# Side-chain changes in a minibinder against a MerR family regulator

The target, a MerR family transcriptional regulator from Bacillaceae (possibly one domain of it): MDEIKRNEALFPISVVKEITNLTARQIRYYEEQGLINPGRNKGNHRVYSLNDIARCLEIKRYIDQGLNIAGIKAVYDSKVQEKNIIPNHMEKLKIDLSDLELRELLVKVKKKIYGS

The starting minibinder, 77 residues long: SDGDTPADRELGRRAKPAYEEAAPILMARYEEKLAEADKRYGLSDKQKKELRKDGRKQAPDMATEIVLQVIAENLNQ

Here is the predicted structure of the unmutated complex.
Amino acid sequence: MDEIKRNEALFPISVVKEITNLTARQIRYYEEQGLINPGRNKGNHRVYSLNDIARCLEIKRYIDQGLNIAGIKAVYDSKVQEKNIIPNHMEKLKIDLSDLELRELLVKVKKKIYGS
Amino acid sequence: SDGDTPADRELGRRAKPAYEEAAPILMARYEEKLAEADKRYGLSDKQKKELRKDGRKQAPDMATEIVLQVIAENLNQ
Repeated sequence: MDEIKRNEALFPISVVKEITNLTARQIRYYEEQGLINPGRNKGNHRVYSLNDIARCLEIKRYIDQGLNIAGIKAVYDSKVQEKNIIPNHMEKLKIDLSDLELRELLVKVKKKIYGS
Repeated sequence: SDGDTPADRELGRRAKPAYEEAAPILMARYEEKLAEADKRYGLSDKQKKELRKDGRKQAPDMATEIVLQVIAENLNQ
């Protein structure tokens, strides 16, 4: 399975709303603030990339941490590094699926969305 | 309307439960790796709490990517 280009504008606002649990007003506000940059389809409706949606989730996490929009903008403008509290000699933990595990999860997801 | 079609809205309605199914599976996988790291390195409660915080970031992000990849494949048919 080929991976989609992360900056390709593909996804309608309804998908963004449901995955992020944000309102359309919140999503458009993030665009107004320069935090995401969606594309437009033939009907001049906004379409979002994977990176736009990932940014929405990240913004939501910063708000949950107590940052306001100005603080979030400062994070992105200055590229402030987040300090990790892990042992110096230990690698970061990452979710890593085998090819079989990924295939099984993709089948579950496809069935949930499309019924097959 | 929000400027999207009825088909777009149905897709959103279907994507949400797919995401909700995938995210806990991925978080459970992260918890397995955390438990192994704890056994190997003897993590403090504070270290485990911070690593779980990172897992609660990774699992939703990965679930999102998986759901979006499935949708993108179907759009290209």

The binder met the target with two helices and an N-terminal loop. Much of the site was hydrophobic, including target F11, V15, I19, L50 and L57, a loop carrying L93, I95 and L97, and a helix bearing L105, V109, I113 and Y114. Target R6 and R61 offered partners for acidic side chains.

All structures and binding effects described here were computed, and none was measured. Each candidate was made by changing binder residues in the reference, the best design up to that point, and was then compared with it.

## L11→P and R13→E

What L11→P and R13→E did, basically, was sharply reduce predicted binding. Binder L11 had rested against target V15 and Y114, while R13 had only grazed target E18. The candidate could not be placed reliably, so its contacts were unknown. Proline lacks the backbone NH that a helix needs for hydrogen bonding, and may have disrupted the first helix. Neither change was kept.

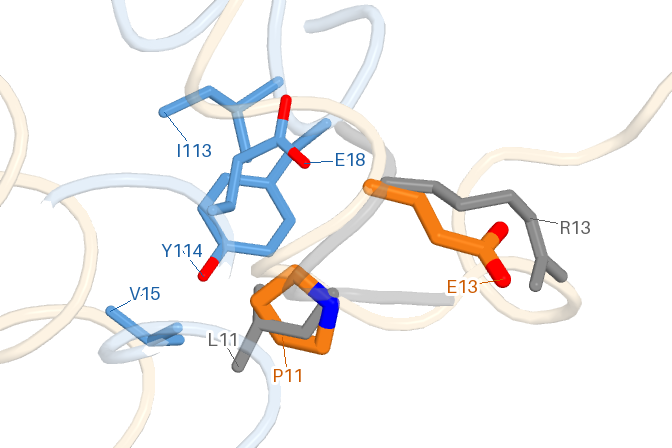
L11→P and R13→E near target V15, E18, I113 and Y114, with old side chains gray, new ones orange and target residues blue. Throughout, dashed lines are the polar contacts of just the one model drawn; the text goes by what most predictions agree on, which may be fewer bonds.

## R9→M and R14→D

The R9→M and R14→D substitutions were roughly neutral for predicted affinity. Binder position 9 still only brushed target S14. Aspartate at 14 stayed against target I113 but lost arginine's hydrogen bond to its backbone. That bond may have been dispensable, or offset by a new salt bridge between binder R29 and target E101. The reference stood.

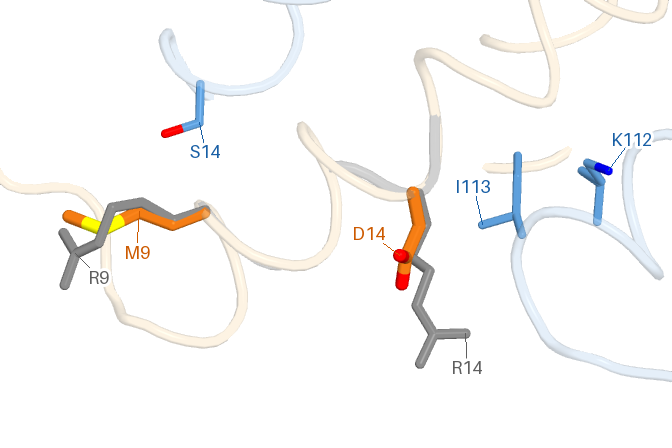
R14→D and R9→M near target S14, K112 and I113.

## K16→D and A72→V

Put simply, K16→D and A72→V were predicted to make the binder stick much less tightly. Binder K16 had lain against target E18, and aspartate put one negative charge close to another. Valine at 72 kept the contact with target F11 and added L10. Repulsion seemed the likelier cause, although crowding by valine could not be excluded. Both changes were dropped.

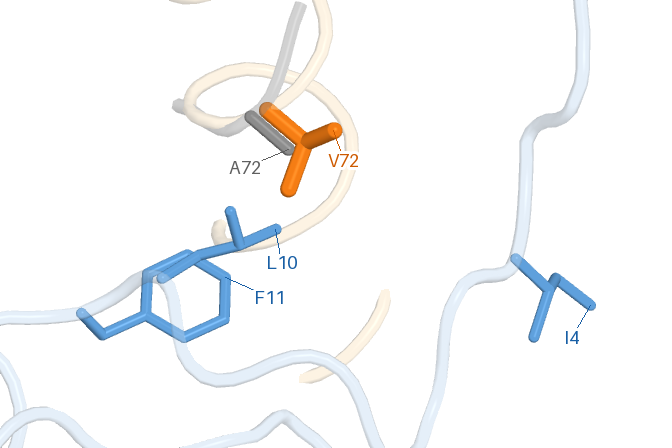
A72→V near target I4, L10 and F11.

## G12→N, K57→F and V70→I

Carrying G12→N, K57→F and V70→I, the modelled complex appeared far less stable than the reference. Binder G12 had skimmed target S14, V15 and E18; K57 had met target R61; and V70 had nestled against target V109, K110 and Y114. No dependable arrangement emerged. Added bulk at 12 or 70 may have hindered a close fit, and the set was discarded.

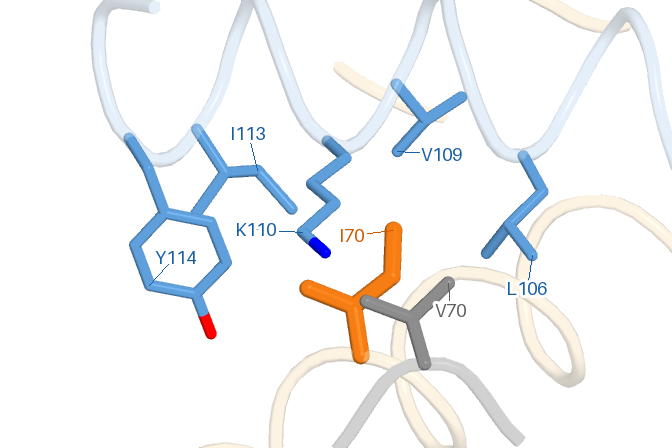
V70→I among target L106, V109, K110, I113 and Y114.

## K33→R, T64→V and I66→L

What K33→R, T64→V and I66→L did was boost predicted binding. Arginine at 33 turned a glancing contact into packing against target L93 and a hydrogen bond to the K94 backbone. Valine at 64 met target I19 and L57 as threonine had, but without a hydroxyl, which plausibly suited those nonpolar neighbors. Leucine at 66 kept target L105 and traded V109 for L106. All three entered the reference, their individual contributions unresolved.

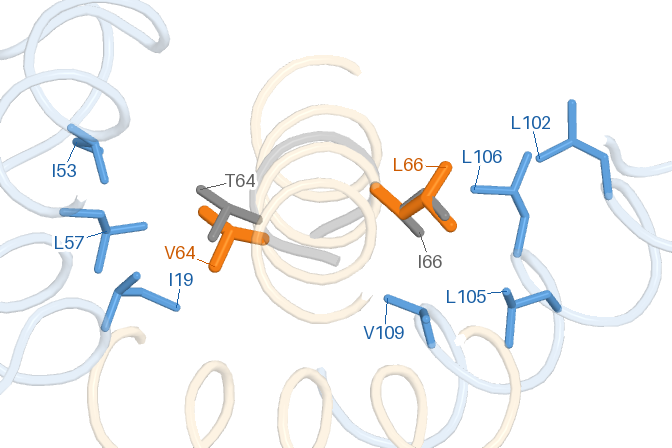
I66→L and T64→V near target I19, L57, L105, L106 and V109.

## D8→H, L11→M and E21→D

The D8→H, L11→M and E21→D substitutions greatly reduced computed affinity. Histidine at 8 stayed on target P12, and aspartate at 21 turned a faint contact with target K112 into a salt bridge. Methionine at 11, however, lost target Y114 and scarcely reached V15, while binder V64 and I71 lost target I19 and I113, respectively. The lost packing probably outweighed the salt bridge. None was retained.

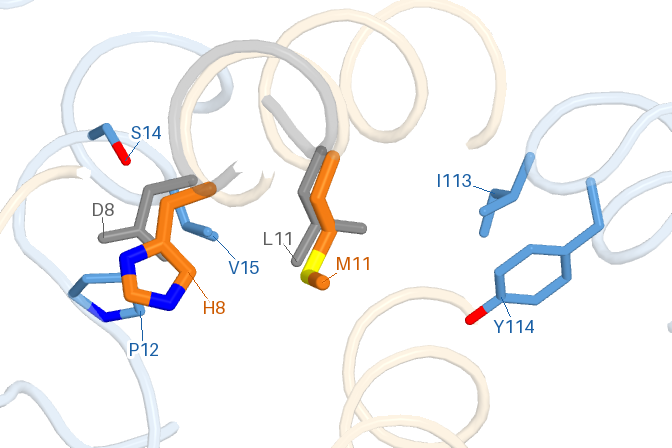
D8→H and L11→M near target P12, V15 and Y114.

## R14→K and L75→M

Put simply, R14→K and L75→M were predicted to make the binder stick more tightly. Lysine at 14 lay against target I113 as arginine had. Methionine at 75 settled onto target L10, which leucine had hardly reached, and binder A15 gained contact with target I19. Methionine's longer, flexible chain offered a plausible explanation, though it was not tested alone. Both changes were carried forward.

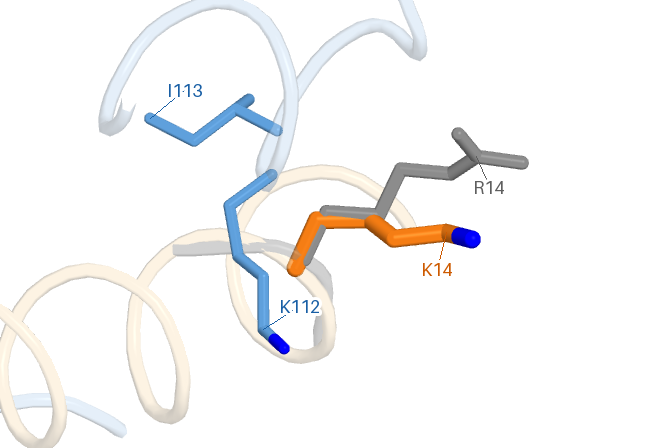
R14→K beside target K112 and I113.

## D8→Y and L66→E

With D8→Y and L66→E, the modelled complex appeared much less stable than the reference. Tyrosine at 8 still met target P12. Binder L66 had sat among target L102, L105 and L106, whereas glutamate retained only L106. Taking a charge out of water and placing it among leucines is costly, which probably contributed. The reference was unchanged.

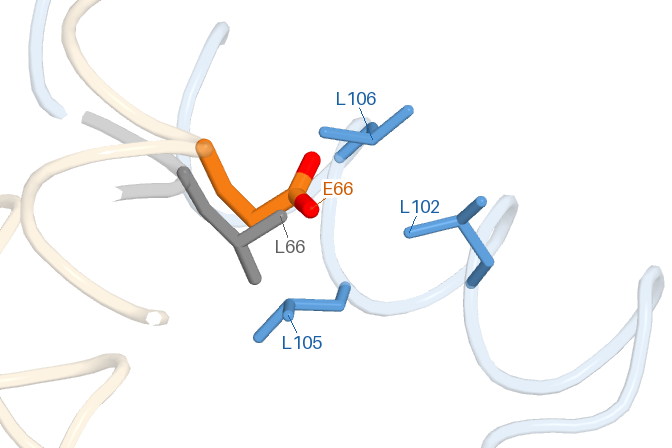
L66→E among target L102, L105 and L106.

## D2→E and Y41→P

The basic effect of D2→E and Y41→P was a steep fall in predicted binding. Binder D2 had contacted target I13, and Y41 had contacted target M90. The candidate had no trustworthy placement from which to read new contacts. Proline in the first helix was a reasonable suspect, but the longer acid at 2 could also have mattered. Neither was kept.

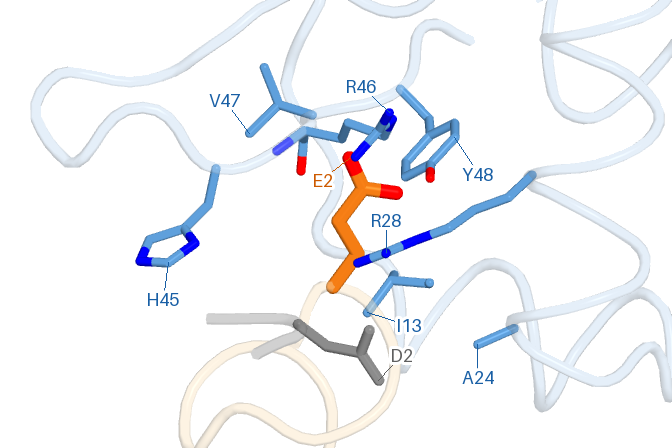
D2→E, laid onto the earlier design's pose, near target I13, A24, R28 and H45.

## D2→M and Q69→M

The D2→M and Q69→M substitutions reduced predicted affinity. Methionine at 2 gave up aspartate's packing against target I13 and only brushed R28 and H45. At 69, methionine firmed up a marginal contact with target I4. That gain apparently did not make up for loosening the binder's N-terminal loop, and the pair was set aside.

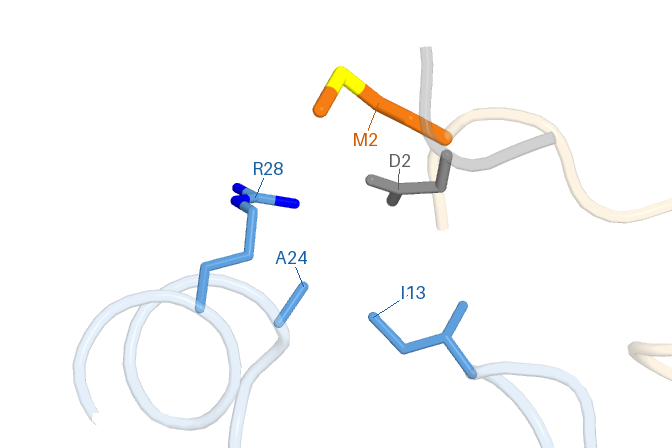
D2→M near target I13, A24 and R28.

## D8→N, K16→L and A22→W

In short, D8→N, K16→L and A22→W were predicted to make the binder hold far less tightly. Binder D8 had met target P12, K16 had met target E18, and A22 had just reached target L105 and V109. The new complex was too uncertain to interpret. Tryptophan may have been too large, or the removed charges may have mattered. All three changes were dropped.

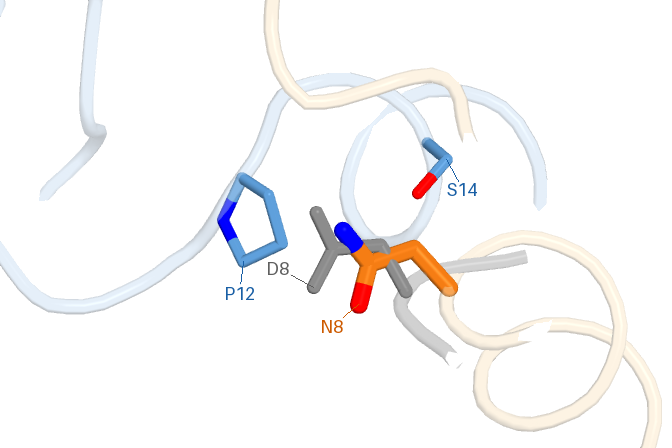
D8→N beside target P12 and S14.

## L11→Y and L34→I

Carrying L11→Y and L34→I, the computed complex appeared far less stable than the reference. Tyrosine at 11 only grazed target V15, I113 and Y114, and isoleucine at 34 loosened the contact with target L93. Both replacements offered ample nonpolar surface, suggesting that leucine's shape mattered at one or both positions. The leucines stayed.

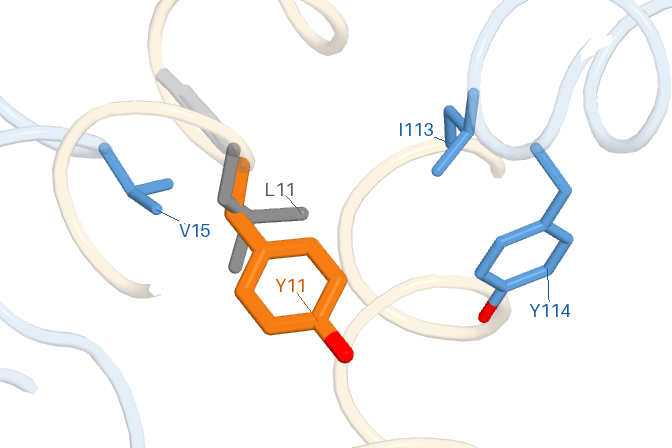
L11→Y near target V15, I113 and Y114.

## Y19→M and P60→E

What Y19→M and P60→E did, basically, was strengthen predicted binding. Methionine fitted against target I19, which tyrosine had only skimmed, and binder L68 also gained contact there. Binder P60 had lacked a consistent partner, whereas glutamate formed a salt bridge with target R61. Removing proline may also have steadied the second helix. Either change could have supplied the gain, and both joined the reference.

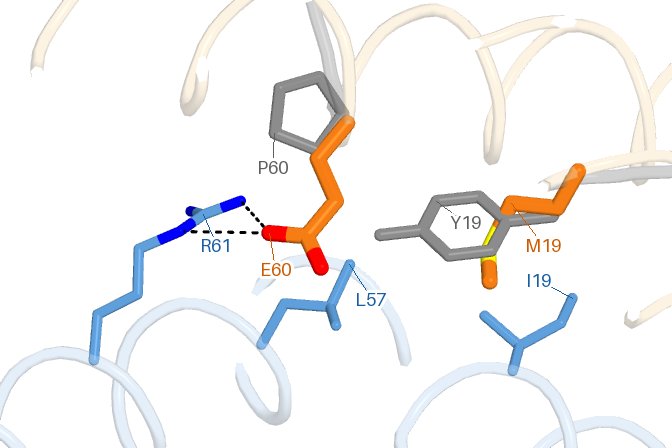
Y19→M and P60→E near target I19, L57 and R61.

## G3→T, K14→V and L26→F

The G3→T, K14→V and L26→F substitutions lowered predicted affinity. Threonine at 3 made firmer contact with target H45, valine at 14 stayed on target I113, and phenylalanine at 26 added target L102 to I95, L97 and L105. Meanwhile, binder D2 lost target I13 and binder V67 lost target V109. Extra local bulk may have disturbed the fit elsewhere. The reference stood.

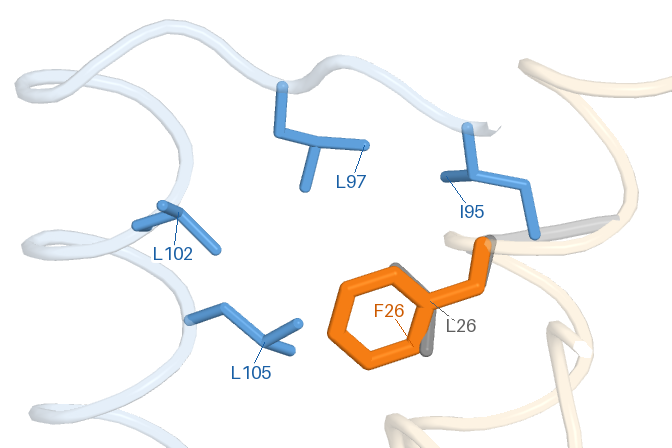
L26→F among target I95, L97, L102 and L105.

## P17→Y and Q47→V

Put simply, P17→Y and Q47→V were predicted to leave the binder sticking about as before. Tyrosine at 17 leaned on target K112, which proline had scarcely met, and binder K16 gained a salt bridge with target E18. Valine at 47 could not reproduce glutamine's hydrogen bond to the backbone of target I85. Gains and losses may have cancelled, and neither change was adopted.

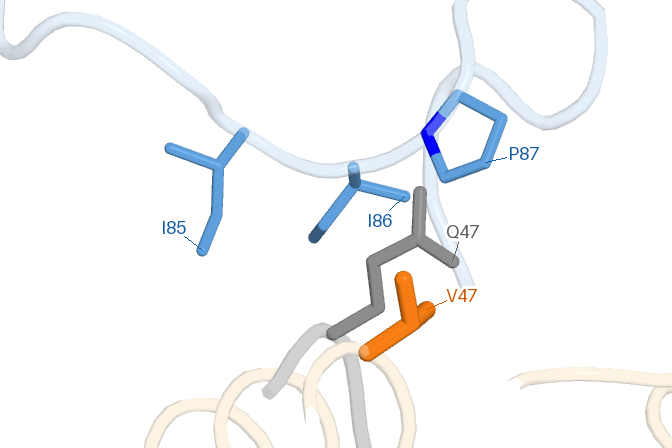
Q47→V near target I85, I86 and P87.

## D54→E and Q69→R

With D54→E and Q69→R, the modelled complex appeared about as stable as the reference. The longer acid at 54 preserved the salt bridge to target K92. Binder Q69 had only brushed target M1, I4 and L106, so little seemed to be lost when arginine found no lasting partner. The reference remained in place.

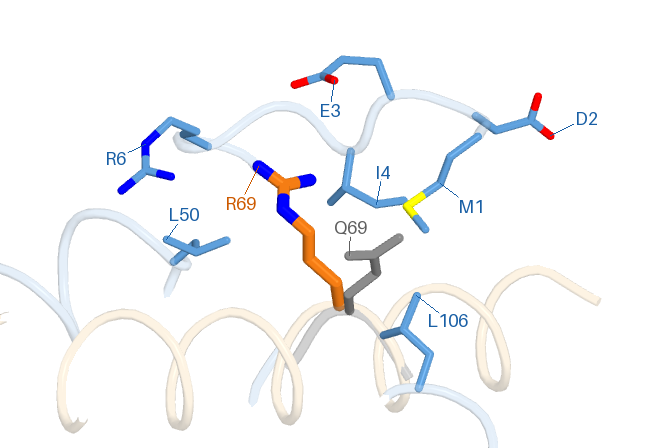
Q69→R near target M1, I4, R6 and L106.

## K14→I and L26→V

What K14→I and L26→V did was severely weaken predicted binding. Isoleucine at 14 maintained contact with target I113, but valine at 26 kept only target I95, losing L97 and L105. Valine was probably too short to span that patch. Both replacements also branch near the backbone, which tends to suit helices less well. Neither was carried forward.

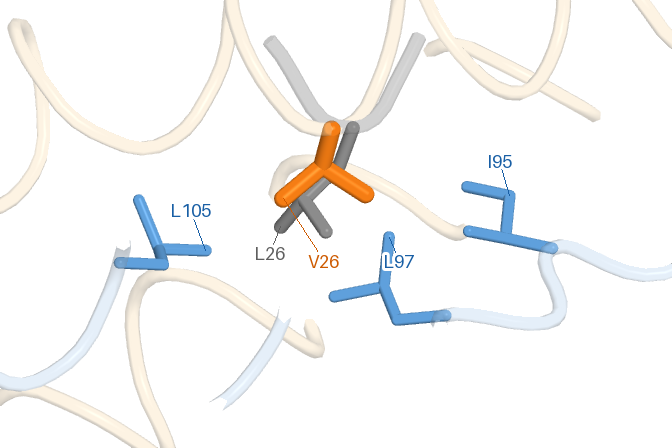
L26→V near target I95, L97 and L105.

## A37→L, Y41→L and E65→W

The A37→L, Y41→L and E65→W substitutions were about neutral for computed affinity. Leucine at 37 met target L93 more faintly than alanine had, and leucine at 41 lost target M90. Tryptophan at 65 gave up the salt bridge to target R6 and merely grazed L50 and L102. The contacts did not explain why these losses cost so little. The changes were not kept.

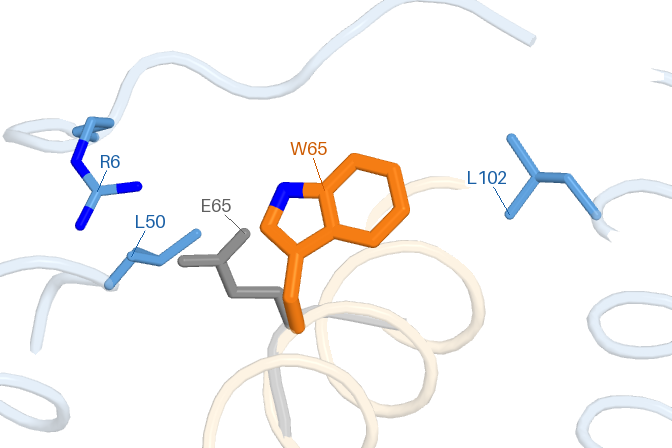
E65→W near target R6, L50 and L102.

## The final design and what the target wanted

The best design combined R14→K, Y19→M, K33→R, P60→E, T64→V, I66→L and L75→M: SDGDTPADRELGRKAKPAMEEAAPILMARYEERLAEADKRYGLSDKQKKELRKDGRKQAEDMAVELVLQVIAENMNQ

It was predicted to bind far better than the start, with a confidently modelled interface. In that model, binder R33 formed a salt bridge with target D96, binder R29 with target D96 and E101, and binder D2 with target R28.

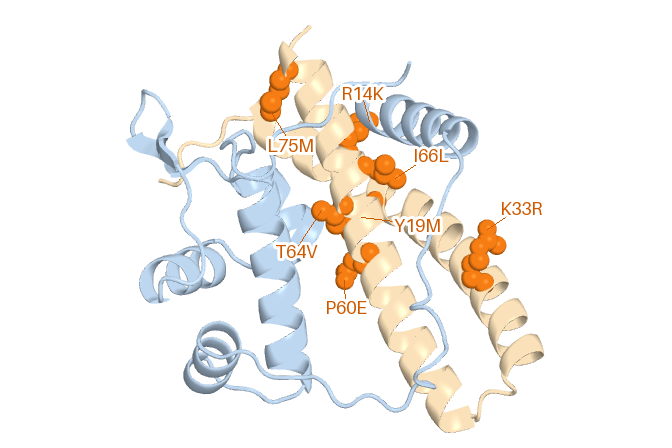
The whole final complex, with the target pale blue, the binder pale orange and side chains that differ from the start as orange spheres.

Because changes always came in groups, the preferences at single positions remained inferences. The predictions favored closely fitting nonpolar side chains: leucine at binder 11 against target V15 and Y114, leucine at 26 across target I95, L97 and L105, valine at 64 against target I19 and L57, and leucine at 66 against target L105 and L106. Flexible methionines at 19 and 75 suited target I19 and L10. Binder Y30, L51, M62 and L68 supplied further packing, and Q58 bonded to the target's backbone, though these were never varied.

Around that core, the predictions favored complementary charges, with acids at binder 54, 60 and 61 facing target K92 and R61, and arginines at 29 and 33 facing target D96. They disfavored candidates that introduced proline into the first helix, a charge at 66, or an acid at 16 beside target E18. Every candidate replacing binder D2, D8, L11, K16 or L26 also lost predicted affinity, even when it gained other contacts, so the predictions favored leaving those residues in place.